# Editing a minibinder against a DUF2528 protein

The target is a DUF2528 domain-containing protein from Arcobacteraceae, and the sequence used here may be one domain of it.

Target sequence: MKKIEVKVTLADVNDFIIIFDENEETYKLCHEINDFWSGNKDRLYDAQECIYKCVARLIAHEIIRLQMKSSFYCGEDAAIKAFKEGIEGFPPIDGSCGIKLKYCEDFELKDLDVFFERKTIEE

The binder is a helical minibinder of 90 residues.

Starting sequence: GLERMRQRAAQMTFDAFDRLPLSLPPEVLRLLLRLHQLARHGMATAAQVRRLADALAAEDSPDIQAFAEELRAFADEFEREERRERRRSQ

Predicted structure:
Amino acid sequence: MKKIEVKVTLADVNDFIIIFDENEETYKLCHEINDFWSGNKDRLYDAQECIYKCVARLIAHEIIRLQMKSSFYCGEDAAIKAFKEGIEGFPPIDGSCGIKLKYCEDFELKDLDVFFERKTIEE
Amino acid sequence: GLERMRQRAAQMTFDAFDRLPLSLPPEVLRLLLRLHQLARHGMATAAQVRRLADALAAEDSPDIQAFAEELRAFADEFEREERRERRRSQ
């Protein structure tokens, strides 16, 4: 069975790898997911008409949302469990529906000194 | 105090991430995510909140601009608290 691997870097911050089964059922499901969330056409345009990139972006966004709610590491297993228990607008991402989360980077600040910025005030 | 300001920054950036459109420019979304991370680690500053507010204010969306004004008001409050803390340390 052919698989499609999509690597997503959300806003140059966090990396994700999501695996899609290359079949009609998974293709249709991806369109249903994208159509559930507003901005579906713009999202598809931004993804160069690749529906798998659209869905991967949506899943990545939801995983970051889950990690924002928690003070602790979410991890692949925790994210997969959360989706299996039910998240509105998303199927399980354990591969059972043709969509599998292979990797998600922990949403933590890794080098705190790199992101210090100073405001310069011009009079 | 400052801990309360940082907790509010974490909450406001989460609320923004939850409410605002996914179509934000990548550079603006990065500022939002980084401010949330900094706030969770006790490192958020009023200047960083104001930088995000300014970036959001540039968006051509009334909802985003309204949120930017909320962030500016918060940045003003946060800055006052930072000044109080500096004076107490002197």

One side of the target's site is a helix bearing Arg57, Leu58, His61, Ile64, Arg65, Met68 and Lys69, which the binder's first helix lies against. The other side includes target residues Leu10 to Val13 and a loop bearing Phe107 and Leu109, and it meets the binder's second helix.

All structures and binding effects here are computed, and only experiments could confirm them. Each mutant is made from, and compared with, the working design, meaning the best design so far.

## 1. R34L, H36M and Q37W

All three edits fall in the binder's second helix. There, Arg34 rests on target Phe115, His36 on target Met68 and Phe107, and Gln37 on target Phe107 and Leu109.

The mutant ranks far worse and is dropped. It has no reliable modelled placement on the target, so its contacts are unknown. Tryptophan may be too bulky beside the target loop, but any of the edits could be responsible.

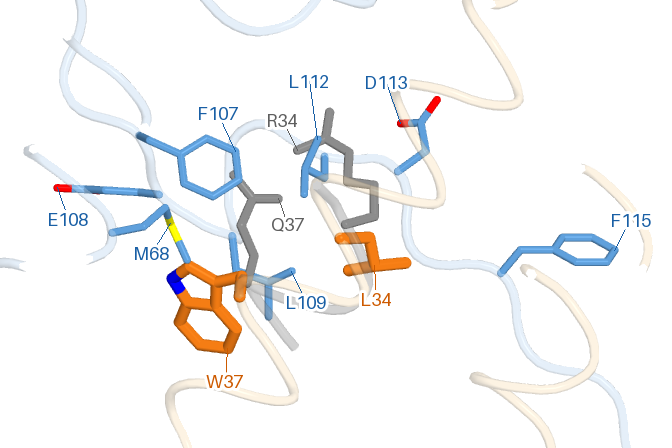
Q37W and R34L near target Phe107, Leu109 and Phe115, with old side chains gray, new ones orange and target residues blue. Throughout, dashed lines are the polar contacts of just the one model drawn; the description keeps to bonds found in a majority of the models.

## 2. F17D, H36Q and M43V

Binder Phe17, in the first helix, lies against target His61, Ile64, Arg65 and Met68. F17D comes with H36Q, at the contact with target Met68 and Phe107, and M43V, at a loop residue touching target Leu112.

Predicted affinity decreases sharply, so the starting design stays. No trustworthy complex emerges. Placing a charged aspartate on a largely nonpolar patch is a plausible cause, though it is not tested alone.

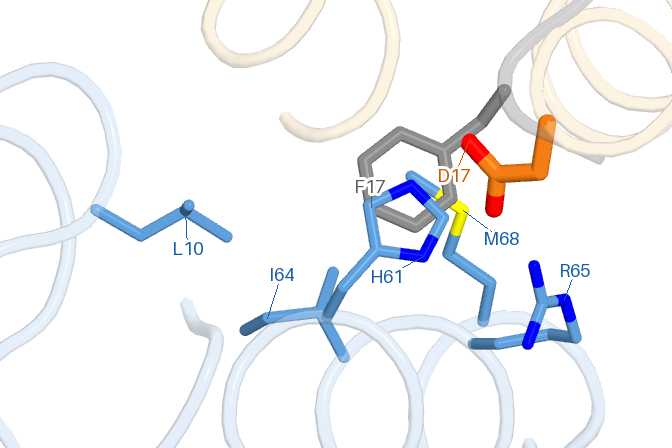
F17D among target His61, Ile64, Arg65 and Met68, with the mutant laid onto the earlier design's pose.

## 3. Q37L

Q37L replaces a polar glutamine in the binder's second helix, where it sits against target Phe107 and Leu109.

This edit is expected to enhance affinity, and it enters the working design. Leu37 keeps both neighbours and adds target Glu108. Elsewhere, binder Arg30 reaches target Val13 and binder Arg34 forms a salt bridge with target Asp113, while binder Leu22 loses its backbone hydrogen bond to target Arg57. Leucine probably suits this greasy loop because it covers the surface without burying a polar amide.

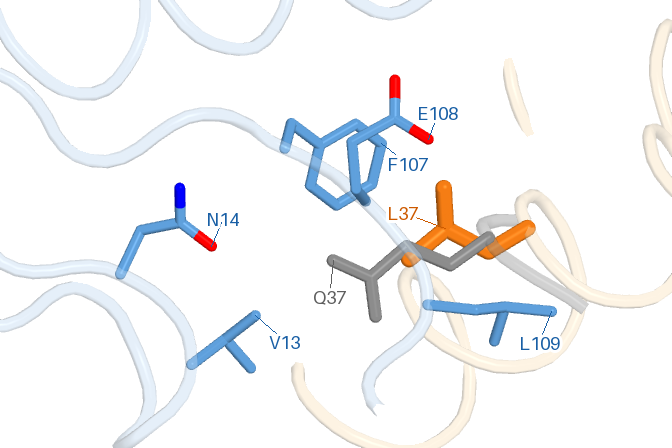
Q37L beside target Phe107, Glu108 and Leu109.

## 4. F17Y, P21G and L38A

F17Y adds a hydroxyl to the binder ring lying on target His61, Ile64, Arg65 and Met68. P21G replaces a first-helix proline with no lasting target contact, and L38A trims a second-helix leucine touching target Leu109 and Glu117.

The mutant ranks better, and all three edits are carried forward. Tyr17 retains the ring's packing and hydrogen-bonds to the backbone and side chain of target His61. Binder Gly21 only grazes that histidine, as binder Ala38 does target Leu109. The new hydrogen bonds are an attractive explanation, but the other edits may share the credit.

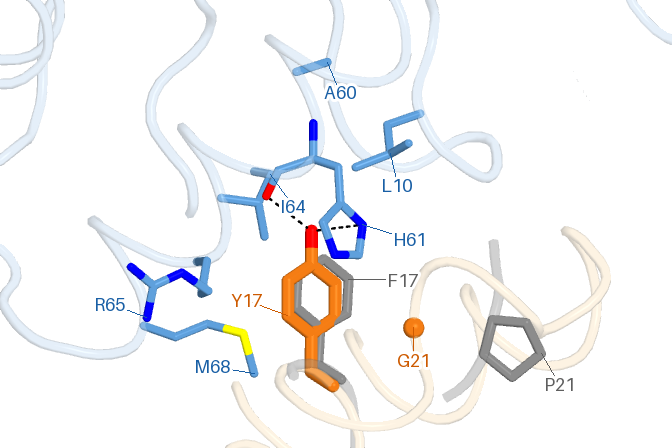
F17Y and P21G near target His61, Ile64, Arg65 and Met68.

## 5. L24K and L29Q

L24K puts a charge on a binder loop residue with no regular target partner. L29Q alters a second-helix leucine that covers target Leu10 and Ala11.

Together they are expected to hurt considerably, and neither is kept. Lys24 hydrogen-bonds to target His61 and Gln29 keeps the old neighbours, but binder Tyr17 loses its bond to that histidine's side chain and binder Arg30 leaves target Val13. New polar contacts apparently fail to repay the loss of two hydrophobic side chains.

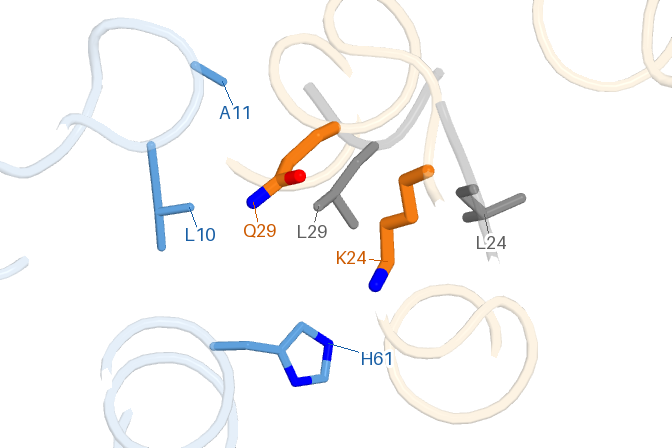
L29Q and L24K with target Leu10, Ala11 and His61.

## 6. G21M and H41K

G21M enlarges the binder glycine that skims target His61. H41K replaces a second-helix histidine resting on target Leu109.

The result is a large decrease in predicted affinity, and the working design stands. Met21 now presses on target His61 and Lys41 stays on target Leu109, while binder Tyr17 stops packing against the target histidine. Methionine may displace the tyrosine, or the lysine's charge may sit poorly beside leucine.

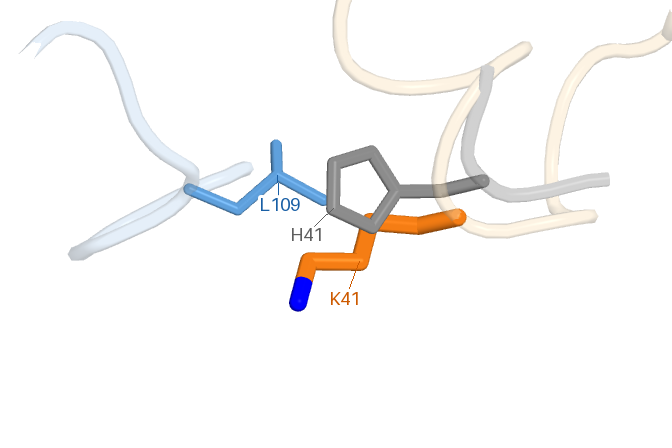
H41K next to target Leu109.

## 7. D18Y, L33I and R40L

D18Y removes the binder aspartate that pairs with target Arg65. L33I reshapes a leucine nestled among target Val13, Met68 and Phe107, and R40L removes an arginine that hydrogen-bonds to the backbone of target Gln67.

This mutant ranks far worse and is set aside. Its position on the target is too uncertain for contacts to be read. Tyrosine cannot make the salt bridge, nor leucine's side chain the hydrogen bond, so lost polar anchors may contribute.

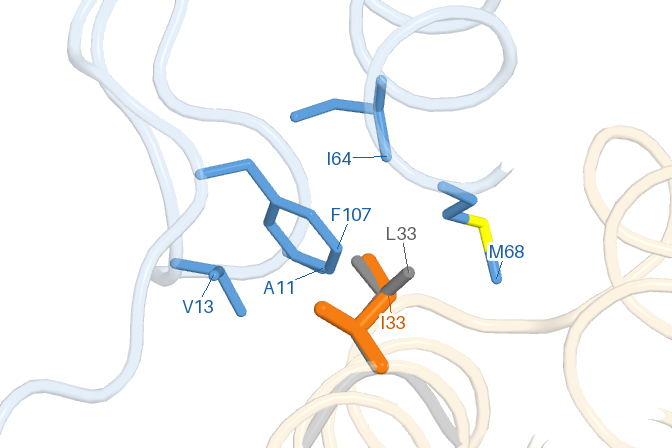
L33I near target Val13, Met68 and Phe107, with the mutant laid onto the earlier design's pose.

## 8. L22N, P26T and L29I

L22N changes a first-helix leucine lying on target Leu58 and His61. In the binder's second helix, P26T alters a light contact with target Ala11, and L29I the residue covering target Leu10 and Ala11.

The combination is expected to reduce affinity greatly and is discarded. Asn22 merely brushes target Arg57 and His61. Thr26 settles against target Ala11, but Ile29 no longer reaches target Leu10. Losing hydrophobic contact with both target leucines is a likely cost.

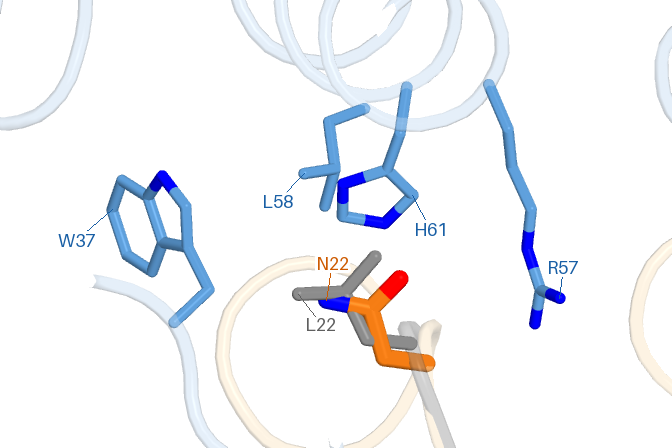
L22N near target Trp37, Arg57, Leu58 and His61.

## 9. R30I

In the working design, Arg30 of the second helix lies along target Ala11 and Val13. R30I makes it shorter, branched and uncharged.

Predicted affinity decreases steeply, so arginine stays. Ile30 touches target Ala11 and Asp12 but misses Val13. Arginine's length and charge probably suit this spot, whereas isoleucine sets a nonpolar group against an acid.

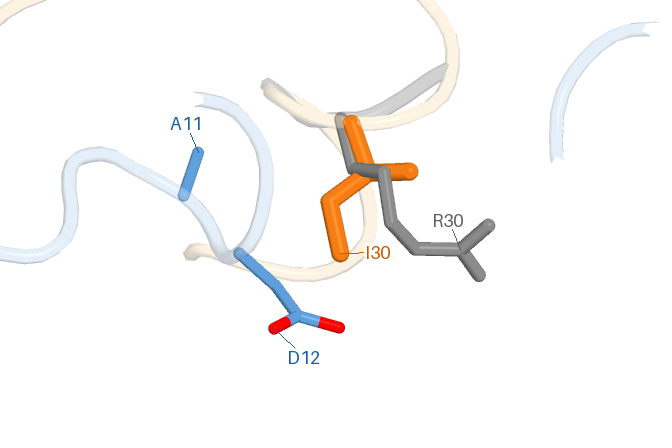
R30I beside target Ala11 and Asp12, with the old binder laid onto the new pose.

## 10. Y17S and L33M

Y17S removes the binder ring that bonds to target His61 and also covers Ile64, Arg65 and Met68 on that helix. L33M changes the leucine touching target Val13, Met68 and Phe107.

The pair ranks far worse and is not adopted. No dependable bound arrangement is found. Serine retains a hydroxyl but lacks tyrosine's reach and surface. As in mutant 2, losing the ring is a likely cause, although neither mutant isolates it.

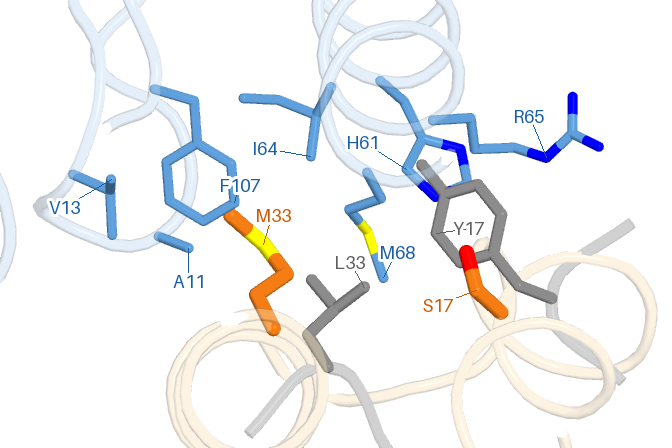
L33M and Y17S with target Val13, His61, Ile64, Met68 and Phe107.

## 11. E69R

E69R reverses a charge in the binder's fourth helix, at a residue with no persistent target contact.

Predicted affinity is essentially unchanged, and the working design keeps glutamate. The arginine finds no target partner either, which probably explains the indifference.

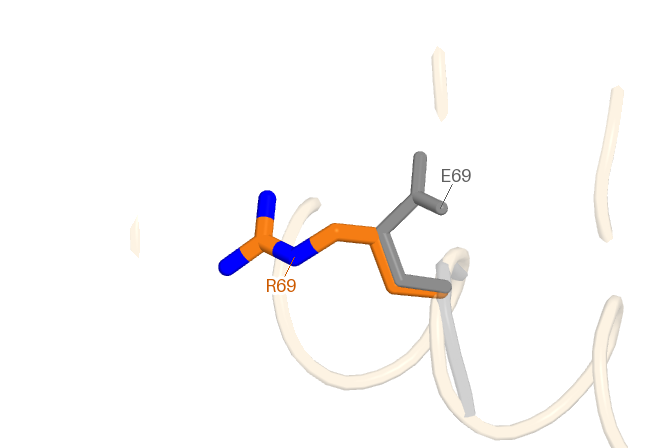
E69R, with the old binder laid onto the new pose and no target residue close enough to draw.

## 12. D18E, L32K and L33I

D18E lengthens the binder acid paired with target Arg65. L32K charges a second-helix residue that grazes target Met68, and L33I alters its neighbour, which meets target Val13, Met68 and Phe107.

These edits are expected to hurt badly, and all are dropped. The mutant cannot be placed on the target with confidence. Every mutant that changes binder Leu33 has fared this way, hinting that its shape matters, but other edits are always present. Here, lysine could also disturb the binder's own packing.

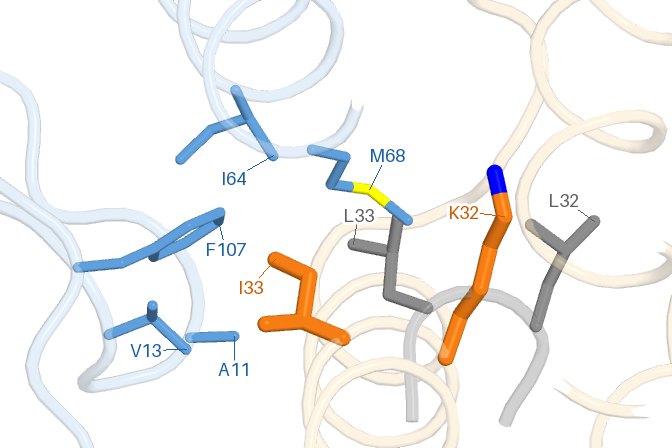
L33I and L32K near target Val13, Met68 and Phe107.

## 13. D18E and L22F

D18E again extends the partner of target Arg65, this time alongside L22F, at the binder leucine on target Leu58 and His61.

The mutant ranks worse, leaving the working design as it is. Glu18 preserves the salt bridge and also leans on the arginine, while Phe22 keeps leucine's neighbours. The contacts do not explain the decline, though the larger side chains may fit less comfortably.

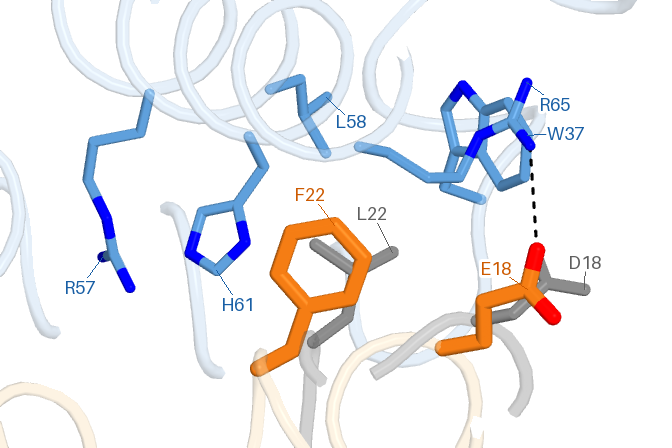
L22F and D18E with target Leu58, His61 and Arg65.

## 14. A58G

A58G removes a methyl group from the binder's third helix, at a position that does not engage the target.

The ranking is about level, and the edit is not kept. Gly58 also makes no lasting contact. Binder Tyr17 loses its hydrogen bond to the side chain of target His61, which suggests that this particular bond is worth little.

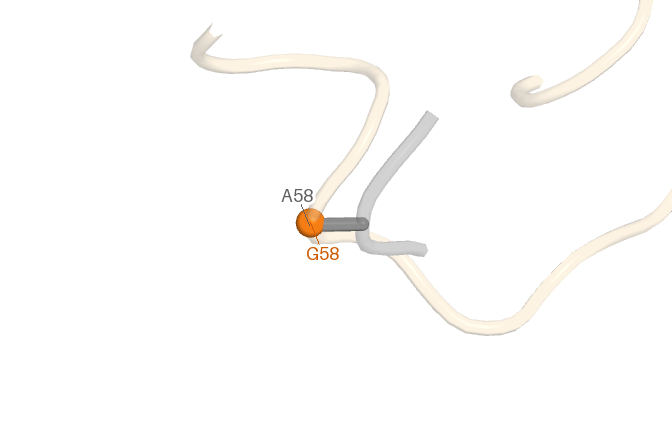
A58G, with no target residue near enough to draw.

## 15. L20I and I64M

L20I, in the binder's first helix, and I64M, in its fourth, are conservative hydrophobic swaps. Neither old residue has a steady partner on the target.

Predicted affinity increases, and both edits join the working design. The new side chains also lack such partners, so their contacts offer no explanation. One or both might adjust how the binder's helices fit together.

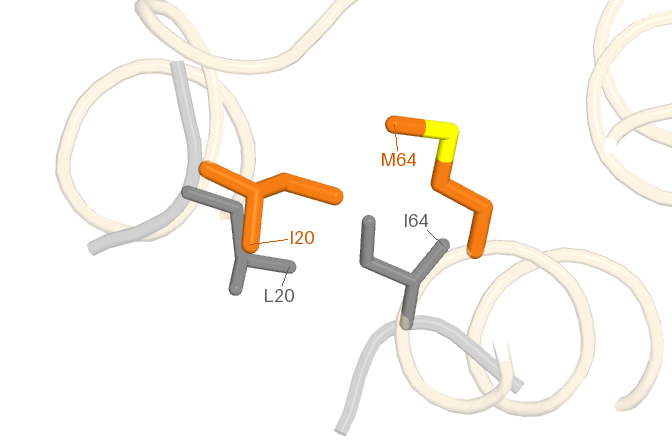
L20I and I64M, with no target residue within drawing range.

## 16. L22M and A47L

Binder Leu22 now sits against target Trp37, Leu58 and His61, and its backbone hydrogen-bonds to target Arg57 and His61. L22M replaces it, while A47L enlarges a third-helix residue with no regular target contact.

The edits are expected to reduce affinity and are left behind. Met22 lacks the contacts with target Trp37 and Arg57, and Leu47 adds none. Leucine's compact branching may fit here better than methionine's flexible chain, though A47L could also contribute.

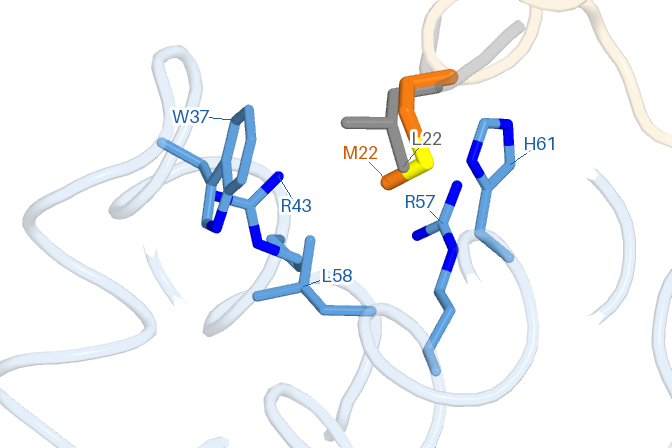
L22M near target Trp37, Arg57, Leu58 and His61.

## 17. A58G

A58G recurs on the updated working design, whose Ala58 still has no stable contact with the target.

Again the ranking hardly moves, and alanine stays. Glycine gains no contact, consistent with a tolerant position outside the interface.

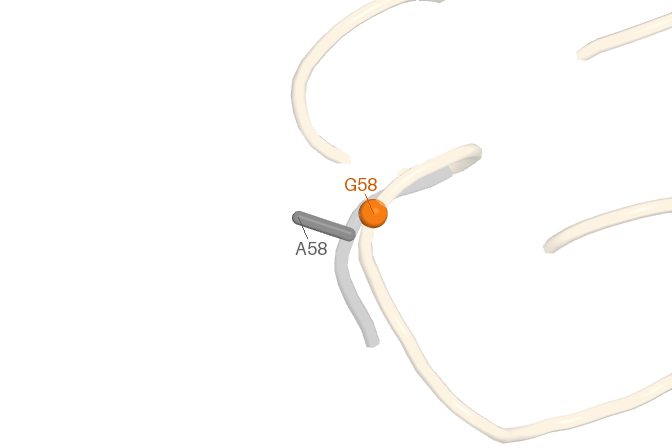
A58G, with no target residue close enough to appear.

## 18. H36I and A38L

In the binder's second helix, H36I replaces the histidine on target Met68 and Phe107. A38L restores leucine where alanine lightly touches target Leu109.

This mutant ranks worse, and neither edit is retained. Ile36 keeps the histidine's neighbours and Leu38 meets target Leu109 more fully, but binder Leu33 loses target Met68. The branched isoleucine may disturb packing around that methionine, although its effect cannot be separated from that of A38L.

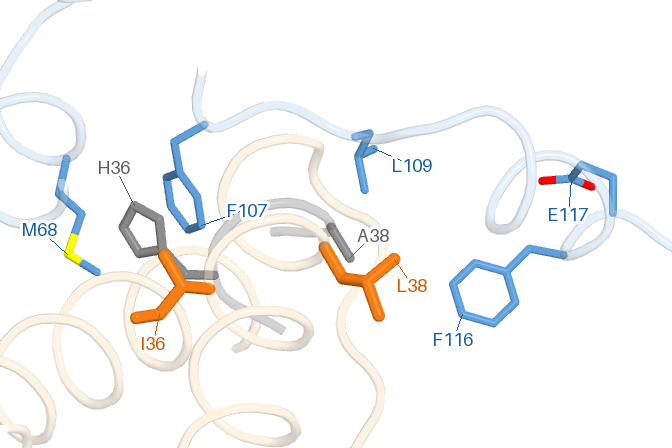
H36I and A38L beside target Met68, Phe107 and Leu109.

## 19. F14I, L32Y and R51I

F14I removes a first-helix ring lying on target Met68 and Lys69. L32Y enlarges a binder residue at the fringe of that methionine, and R51I changes a third-helix arginine that by now has no steady target partner.

Predicted affinity decreases markedly, and the edits are rejected. Ile14 keeps the ring's neighbours, Tyr32 remains marginal and Ile51 finds no partner, but the binder shifts. Its Tyr17 loses the bond to the backbone of target His61, its Leu29 leaves target Leu10 and its Arg30 leaves target Ala11. A new bond from binder Arg40 to the backbone of target Ser70 seems insufficient to compensate.

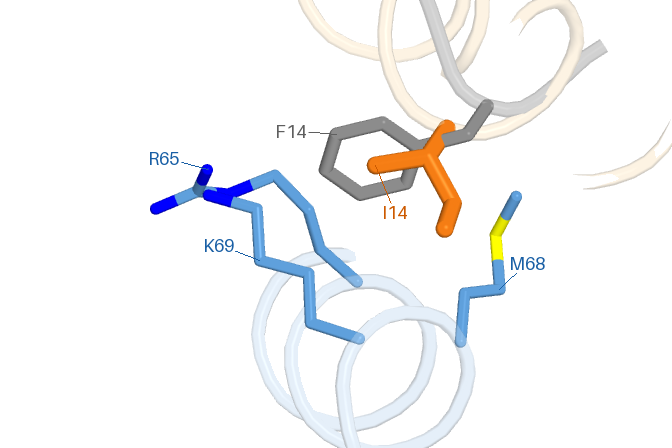
F14I near target Arg65, Met68 and Lys69.

## The final design and what the target favors

The best design is mutant 15, which carries F17Y, L20I, P21G, Q37L, L38A and I64M. It ranks far better than the start, and its interface is predicted with confidence.

Final sequence: GLERMRQRAAQMTFDAYDRIGLSLPPEVLRLLLRLHLAARHGMATAAQVRRLADALAAEDSPDMQAFAEELRAFADEFEREERRERRRSQ

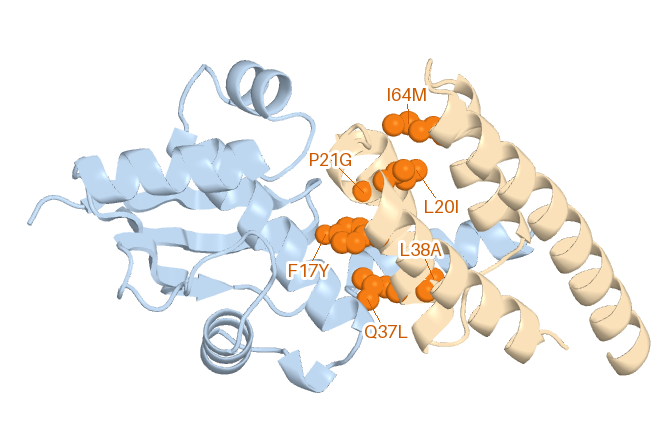
The whole final complex, with the target pale blue, the binder pale orange and side chains that differ from the start as orange spheres.

Along the binder's first helix, the predictions favor an aromatic ring at position 17, best represented here by a tyrosine that covers the target helix and bonds to the backbone of its His61. They also favor leucine at 22, against target Trp37, Leu58 and His61, since mutants containing asparagine, phenylalanine or methionine there all rank lower. Binder Phe14 on target Met68 and Lys69, and binder Asp18 opposite target Arg65, complete this face.

On the second helix, single edits give the clearest evidence: leucine is favored over glutamine at 37, beside target Phe107 and Leu109, and arginine over isoleucine at 30, beside target Ala11 and Val13. The best design also keeps its own Leu29, Leu33, His36 and His41 for packing, its Arg34 for target Asp113 and its Arg40 for the backbone of target Gln67.

The predictions disfavor making the binder's hydrophobic contact residues small or polar, and they give no support to making its whole face greasier. Even conservative swaps at binder positions 22 and 33 deserve caution, although these warnings rest on combined edits. An added contact is no guarantee of higher predicted affinity, particularly when established packing is lost along with it.